Engineer: This site mixes greasy helix side chains with charged groups and exposed loop backbone, so a binder must cover the first without stranding the others away from water. The target is an excisionase family DNA binding protein from Hydromonas duriensis.

Target sequence: MKTKNMEKTNFTKNQFISTGGVAKRLGLSSVTVQKMVDEGVLAAFKTMGGHRRVLLESVENFERDIARQLSGGGDVKERDVP

Starting nanobody: QVQLVESGGGPVEAGGSLRLSCAASGRTSDIFIMAWFRQAPGKEREFLSVLKMHSGSTSIADSVKGRFTMSRDPAKITVYLQMNGLKPEDTAVYYCAALALVLGAGVIRGGLKLDWGQGTQVTVSS

Modelled complex:
């Protein structure tokens, strides 16, 4: 079992945002953001104080997915057919 | 599981106006974005406008800014595209799309689902 990944690059490169900040940024309800975290759509962890922190990169990836879907600029995946 | 029905298309003379409607039905509670696209013959599908269902905010593509406006009916899952100052180059099939966030068992990887209507033809004559 690997313990914590103590590589300094992972620690220093990661930025985090609160679930409330995500809701504001994406224009979604707080309940929806919490569900996204529970389902693994957004990567998050709890701090020692019990607050959730969402990995900013996962939010940015989600935003890129939205933009890709709306731009029609990429080939749609094989799931174009329902 | 979302059905989208566009209406309001048809022939129109250059300089005229049309208002397109898109009614969503089925499992509409997970829709967070609705959008308008168009596709002219022999061209790729073009994004026109998006509306965020939670906030009501909209964004419009530069190519139609000032002429097209997107809005919603606050009482139902219906969005509109008001098209003014129509030109022959606006001739296309206009599509409504809904982006739903699909949450639940089996959808772990960022479950966005884009559903499309059948389209409505707009033909602008000179």
């Amino acid at each position: 079992m690997k313990t914590k990944n103590m590589e300094k690059t992972n620690f220093t490169k990661n930025q985090f945002i609160s679930t409330g900040g995500v809701a504001k940024r994406l224009g979604l309800s707080s309940v929806t953001v919490q569900k996204m975290v529970d389902e693994g759509v957004l990567a998050a962890f709890k701090t020692m104080g019990g607050h959730r922190r969402v990995l900013l990169e996962s939010v940015e990836n989600f935003e890129r997915d939205i933009a890709r879907q709306l731009s029609g600029g990429g080939d749609v995946k094989e799931r174009d057919v329902p | 599981q979302v059905q989208l029905v566009e209406s309001g298309g048809g022939p129109v003379e250059a300089g005229g106006s049309l208002r397109l409607s898109c009614a969503a039905s089925g499992r509409t509670s997970d829709i967070f974005i609705m959008a308008w696209f168009r596709q002219a013959p022999g061209k790729e599908r073009e994004f026109l406008s998006v509306l965020k269902m939670h906030s009501g905010s909209t964004s419009i593509a530069d190519s139609v800014k000032g002429r097209f406006t997107m809005s919603r009916d606050p009482a139902k899952i219906t969005v509109y595209l008001q098209m003014n100052g129509l030109k022959p180059e606006d001739t296309a099939v206009y599509y409504c799309a809904a982006l739903a966030l699909v949450l639940g068992a089996g959808v772990i990887r960022g479950g966005l689902k884009l559903d499309w209507g059948q389209g409505t033809q707009v033909t602008v004559s000179s």

Analyst: Every structure and outcome here is a computed prediction, not a laboratory measurement. Numbering runs sequentially along each chain, without an antibody scheme.

At the start, the binder's Phe32 in CDR1 lies against target Leu28, Phe62 and Ile66, while His54 in CDR2 covers a target loop. CDR3 lays Leu99, Leu101, Leu103 and Leu112 across the helices, and framework Phe37 meets target Leu70. Each trial is compared with the parent sequence, the best design so far.

Engineer: What happens with Lys52 to Thr in CDR2?

Analyst: It is expected to be a much weaker binder. Lys52 only grazes target Arg25 and Leu26, yet the variant has no reliable placement on the target. Such light contacts do not explain the loss.

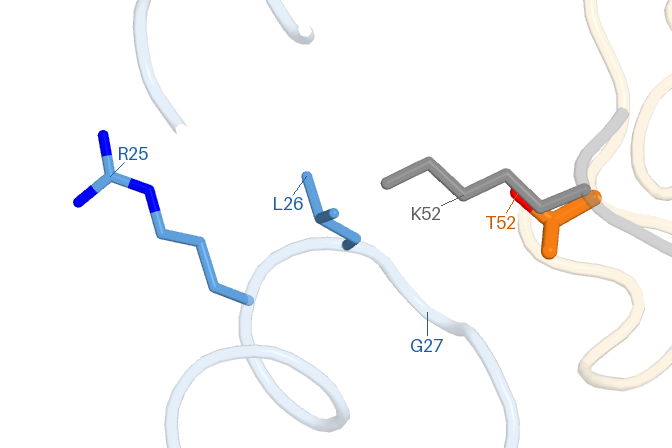
Lys52 to Thr, overlaid on the earlier pose near target Arg25, Leu26 and Gly27, with the old side chain gray, the new one orange and target residues blue. Dashes in these pictures mark polar contacts in a single prediction; a bond that most other predictions lack is treated as absent in the text.

Engineer: And His54 to Phe, with Leu99 to Ser and Leu114 to His in CDR3?

Analyst: A much weaker binder is expected. His54 rests on target Gly27, Leu28 and Ser29, Leu99 on Ile66 and Gln69, and Leu114 brushes Gln69. The new contacts are uncertain. Serine may leave Ile66 poorly covered, but the swaps cannot be separated.

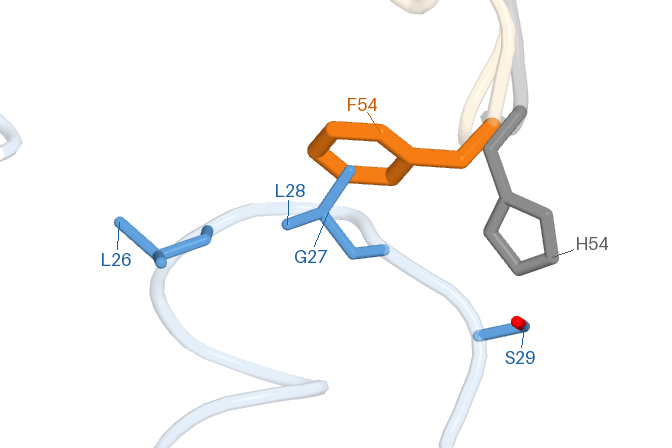
His54 to Phe, overlaid on the earlier pose beside target Gly27, Leu28 and Ser29.

Engineer: How about Ala105 to Tyr and Leu112 to Lys, both in CDR3?

Analyst: That pair is expected to give a weaker binder, with no dependable pose. Ala105 skims target Glu39, while Leu112 sits against Phe62, Asp65 and Ile66. Lysine could in principle pair with the aspartate, but a charge beside those hydrophobic residues probably costs more than it returns.

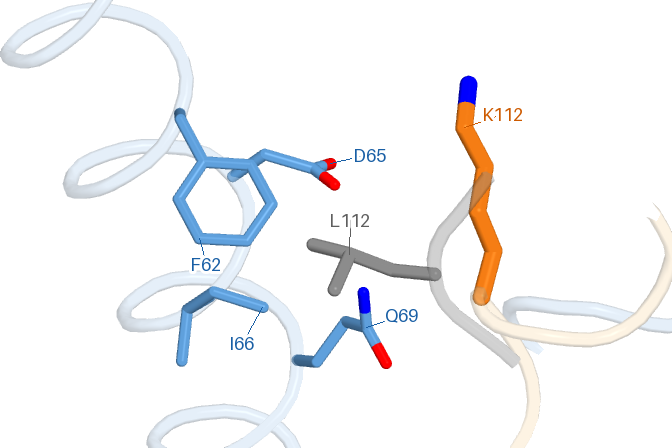
Leu112 to Lys beside target Phe62, Asp65, Ile66 and Gln69.

Engineer: What about Leu112 to Phe and Val107 to Pro in CDR3, plus Ala35 to Val in CDR1?

Analyst: This too is expected to be a weaker binder. Ala35 and Val107 only just reach target Leu70 and Glu39, respectively, and the variant's placement is unclear. Phenylalanine keeps position 112 hydrophobic but may be too bulky, though proline could equally distort the loop.

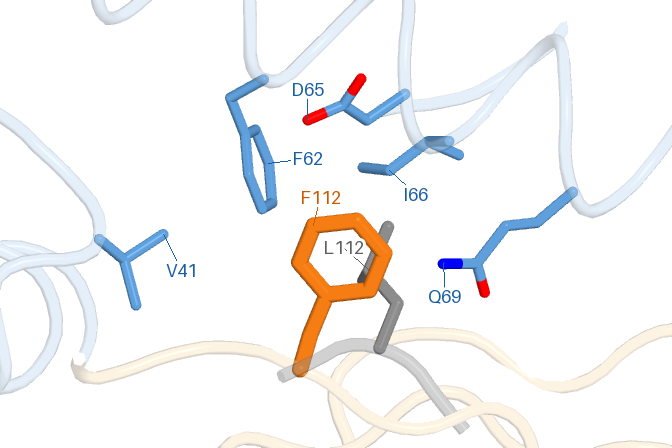
Leu112 to Phe among target Val41, Phe62, Asp65 and Ile66.

Engineer: Suppose Leu112 to Lys comes with Gly104 to Ser in CDR3?

Analyst: Then it is expected to be a much weaker binder. Gly104 has only a glancing contact with target Glu39, and no trustworthy pose emerges. Both trials with Lys112 lose ground, which suggests charge is unwelcome there, although neither isolates it. Losing glycine may also restrict the loop's turn.

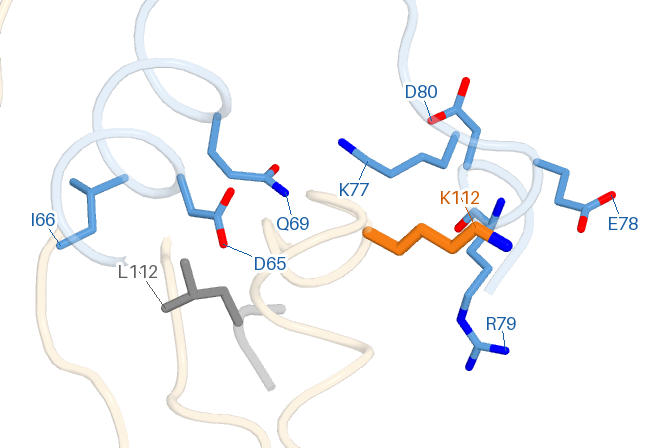
Leu112 to Lys, overlaid on the earlier pose near target Asp65, Ile66 and Gln69.

Engineer: What do Ile108 to His and Leu114 to His do in CDR3?

Analyst: They are expected to make a weaker binder. Ile108 lightly meets target Glu39, Gly40 and Val41, as Leu114 does Gln69, while the histidines cannot be placed with confidence. These marginal contacts offer no clear explanation. The starting design remains the parent sequence.

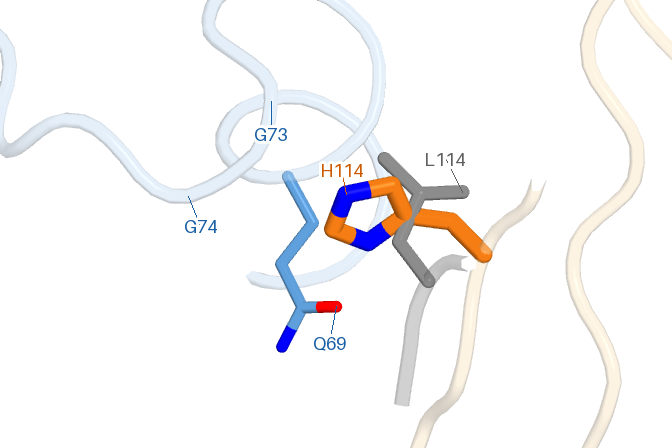
Leu114 to His near target Gln69, Gly73 and Gly74.

Engineer: How do Phe32 to Tyr and Ile33 to Lys in CDR1 fare with His54 to Arg?

Analyst: The result is expected to be a stronger binder and becomes the parent sequence. Tyr32 keeps the ring's contacts with target Leu28, Phe62 and Ile66, adds packing against Leu26, and hydrogen bonds to that residue's backbone. Tyrosine seems suited to this border between hydrophobic patch and loop.

Lys33 settles against target Ile66, which Ile33 hardly reaches, plausibly using the hydrocarbon part of its chain. Arg54 keeps Leu28 and Ser29 but gives up Gly27, and binder Ser59 gains contact with target Pro82. No single swap can take the credit.

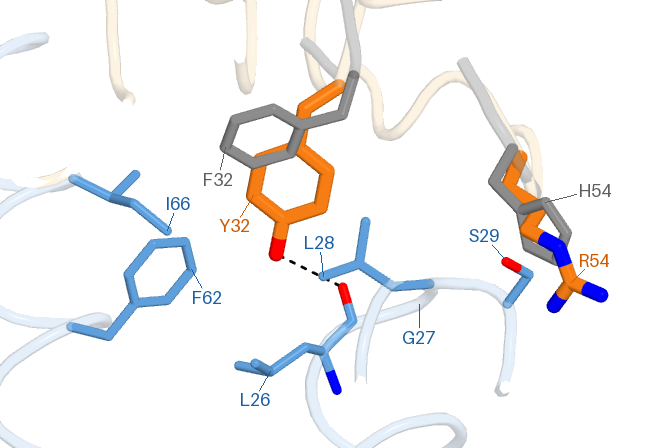
Phe32 to Tyr and His54 to Arg against target Leu26 through Ser29, Phe62 and Ile66.

Engineer: And Ser55 to Thr in CDR2 with Gly110 to Ser in CDR3?

Analyst: A stronger binder is expected, so both swaps carry forward. Gly110 only grazes target Val41, whereas Ser110 lies against Glu39 and hydrogen bonds to it. Thr55 brushes target Gly27, where Ser55 has no steady contact. Giving the carboxylate a hydroxyl partner is a plausible gain, though it is not isolated.

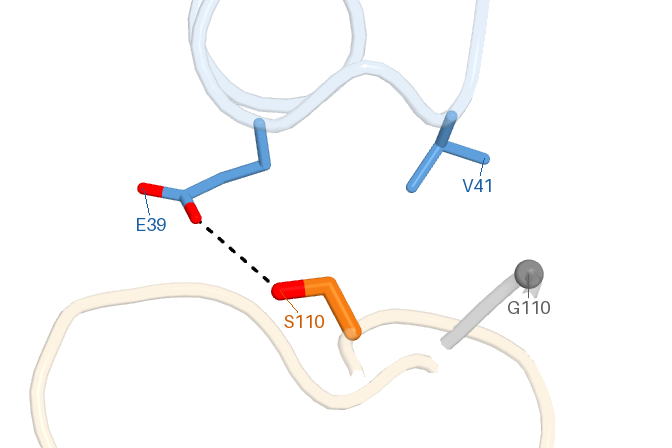
Gly110 to Ser near target Glu39 and Val41, with the old binder overlaid on the new pose.

Engineer: What does Leu101 to Gln do alone?

Analyst: It is expected to be a much weaker binder. Leu101 nestles against target Met36 and Phe62, and with glutamine the pose becomes uncertain. Those nonpolar side chains probably give an amide little in return for the water it sheds.

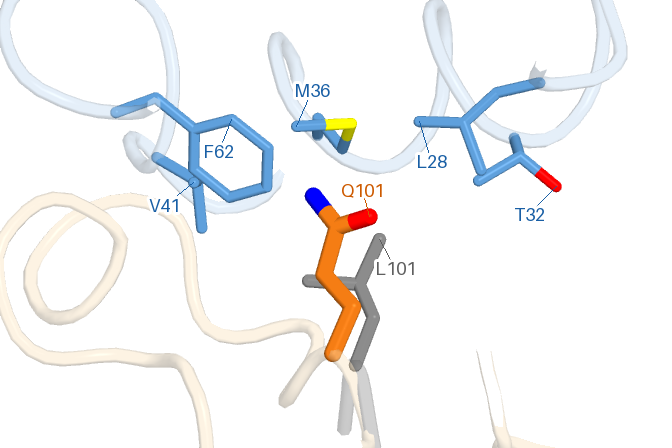
Leu101 to Gln, overlaid on the earlier pose among target Leu28, Met36 and Phe62.

Engineer: And Leu101 to Phe with Leu103 to Val?

Analyst: Again, a much weaker binder is expected. Leu103 spans target Lys35, Met36 and Glu39, sharing Met36 with Leu101, and neither replacement has a reliable position. Both remain hydrophobic, so shape seems to matter: the ring may crowd the site, or valine may fall short.

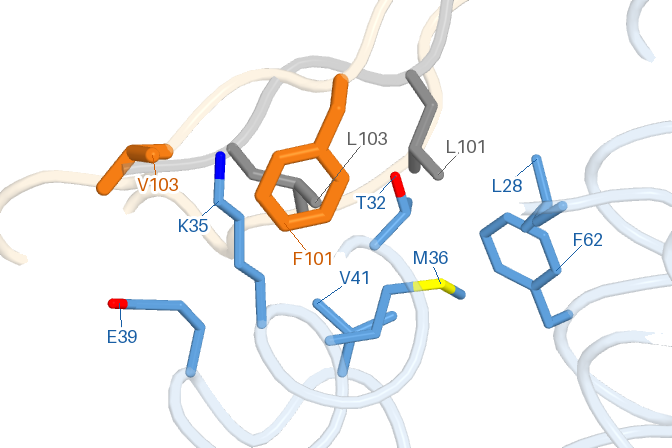
Leu101 to Phe and Leu103 to Val beside target Lys35, Met36, Glu39 and Phe62.

Engineer: What comes of Tyr32 to Ile?

Analyst: That variant is expected to be a weaker binder. Ile32 retains target Leu28 but loses Phe62, Ile66 and Leu26, including the backbone hydrogen bond. A short branched chain apparently cannot bridge loop and helix as the ring does.

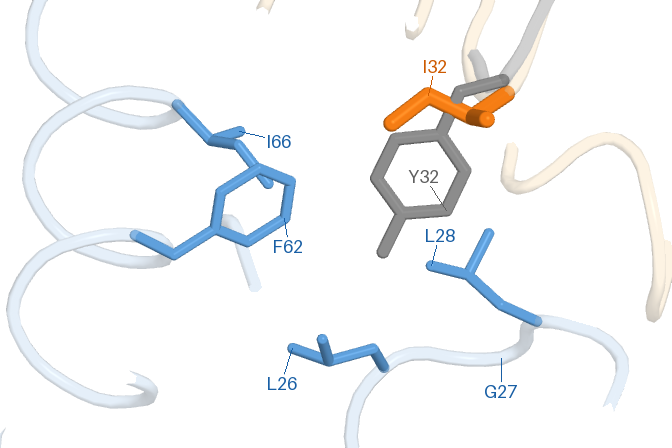
Tyr32 to Ile beside target Leu26, Leu28, Phe62 and Ile66.

Engineer: What about Tyr32 to Phe, Arg54 to Ile and Leu99 to Ala?

Analyst: Together they are expected to make a much weaker binder, without a settled pose. Phe32 lacks the hydroxyl for target Leu26, Ile54 changes the chain covering Leu28 and Ser29, and Ala99 has less reach toward Ile66 and Gln69. Any of these could contribute.

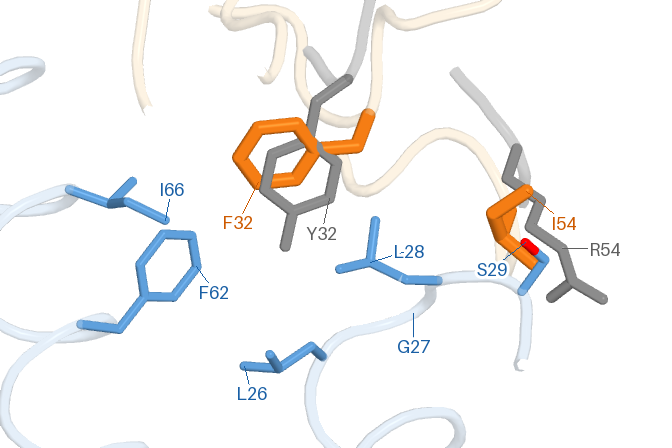
Tyr32 to Phe and Arg54 to Ile near target Leu26 through Ser29, Phe62 and Ile66.

Engineer: How does Leu114 to Gln fare?

Analyst: It is expected to be a much weaker binder. In this parent sequence, Leu114 rests fully against target Gln69, while the variant's contacts are unresolved. Leucine may shield that side chain or support the shape of CDR3 in a way a polar residue cannot.

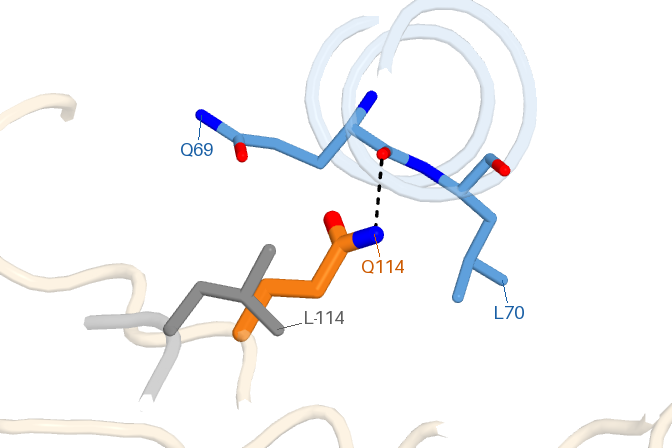
Leu114 to Gln beside target Gln69 and Leu70.

Engineer: What does Lys52 to Thr do in the current parent sequence?

Analyst: Here it is expected to be a stronger binder, and the swap is kept. Lys52 only skims target Arg25, Leu26 and Gly27, whereas Thr52 sits against Gly27 and binder Thr55 now does too. A compact residue may let CDR2 approach the glycine more closely. The same swap is strongly unfavorable in the starting design, so its value appears to depend on the swaps adopted since.

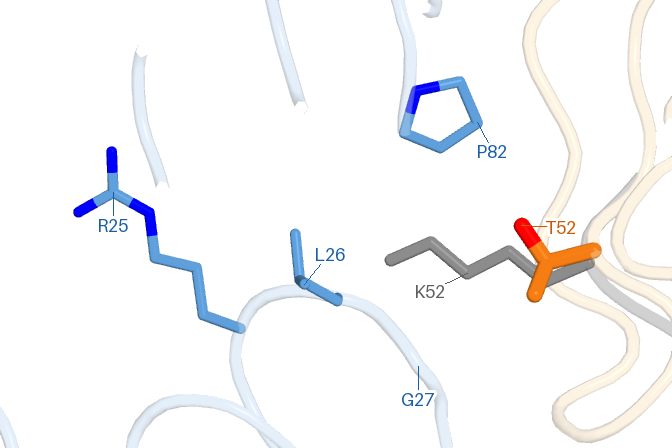
Lys52 to Thr near target Arg25, Leu26, Gly27 and Pro82.

Engineer: And Leu99 to His with Leu103 to Gln?

Analyst: A much weaker binder is expected. The leucines cover target Ile66 and Gln69 on one side and Lys35, Met36 and Glu39 on the other, and their replacements yield no convincing pose. Polar groups probably suit Ile66 and Met36 poorly, though either swap could dominate.

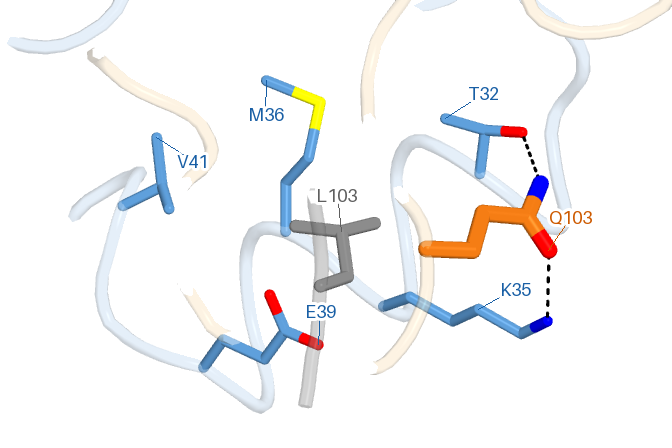
Leu103 to Gln beside target Lys35, Met36 and Glu39.

Engineer: What happens with Arg54 to His?

Analyst: It is expected to be about as strong a binder, and the parent sequence keeps arginine. Both residues lie against target Leu28 and Ser29, and histidine adds Gly27. Arginine's charge therefore seems unnecessary here.

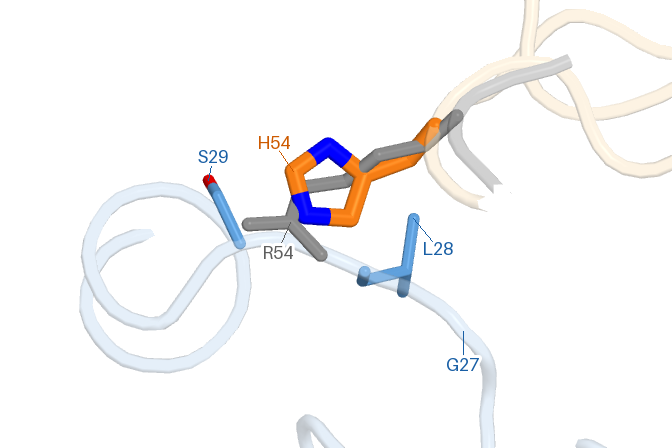
Arg54 to His against target Gly27, Leu28 and Ser29.

Engineer: Which design is best overall?

Analyst: The one carrying Tyr32, Lys33, Thr52, Arg54, Thr55 and Ser110. It is expected to be a much stronger binder than the start, and its interface is predicted with confidence.

Final sequence: QVQLVESGGGPVEAGGSLRLSCAASGRTSDIYKMAWFRQAPGKEREFLSVLTMRTGSTSIADSVKGRFTMSRDPAKITVYLQMNGLKPEDTAVYYCAALALVLGAGVIRSGLKLDWGQGTQVTVSS

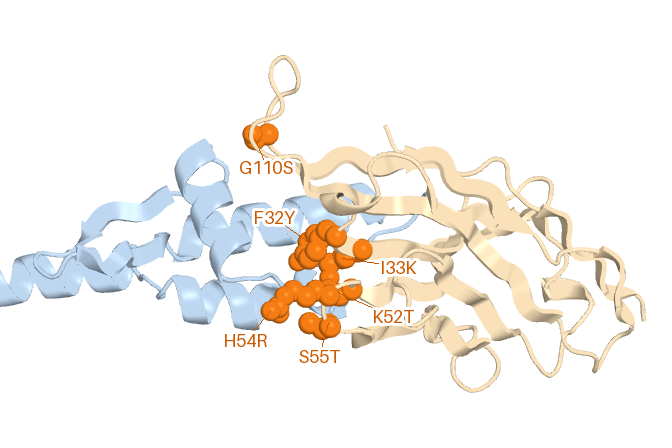
The final complex, with the target pale blue, the binder pale orange and side chains that differ from the start as orange spheres.

Engineer: So what does this target want from a binder?

Analyst: The predictions favor leucines at binder positions 99, 101, 103 and 112 over the patch around target Met36, Phe62 and Ile66, with Leu114 retained too. They favor tyrosine at 32, bridging that patch to the backbone of target Leu26, and are consistent with a small hydrogen bond donor at 110 for Glu39.

At the target loop around Gly27, the favored design has threonines at 52 and 55, though Thr52 depends on its context, and either arginine or histidine at 54. Around the edge, binder Phe37 and Val50 cover target Leu70, while Lys33 and Ser59 hydrogen bond to the backbone of target Pro82 and Asp80, respectively.

The predictions argue against polar or charged replacements for those leucines, most directly at 101 and 114, against losing the ring at 32, and against assuming that any hydrophobic side chain fits where leucine does.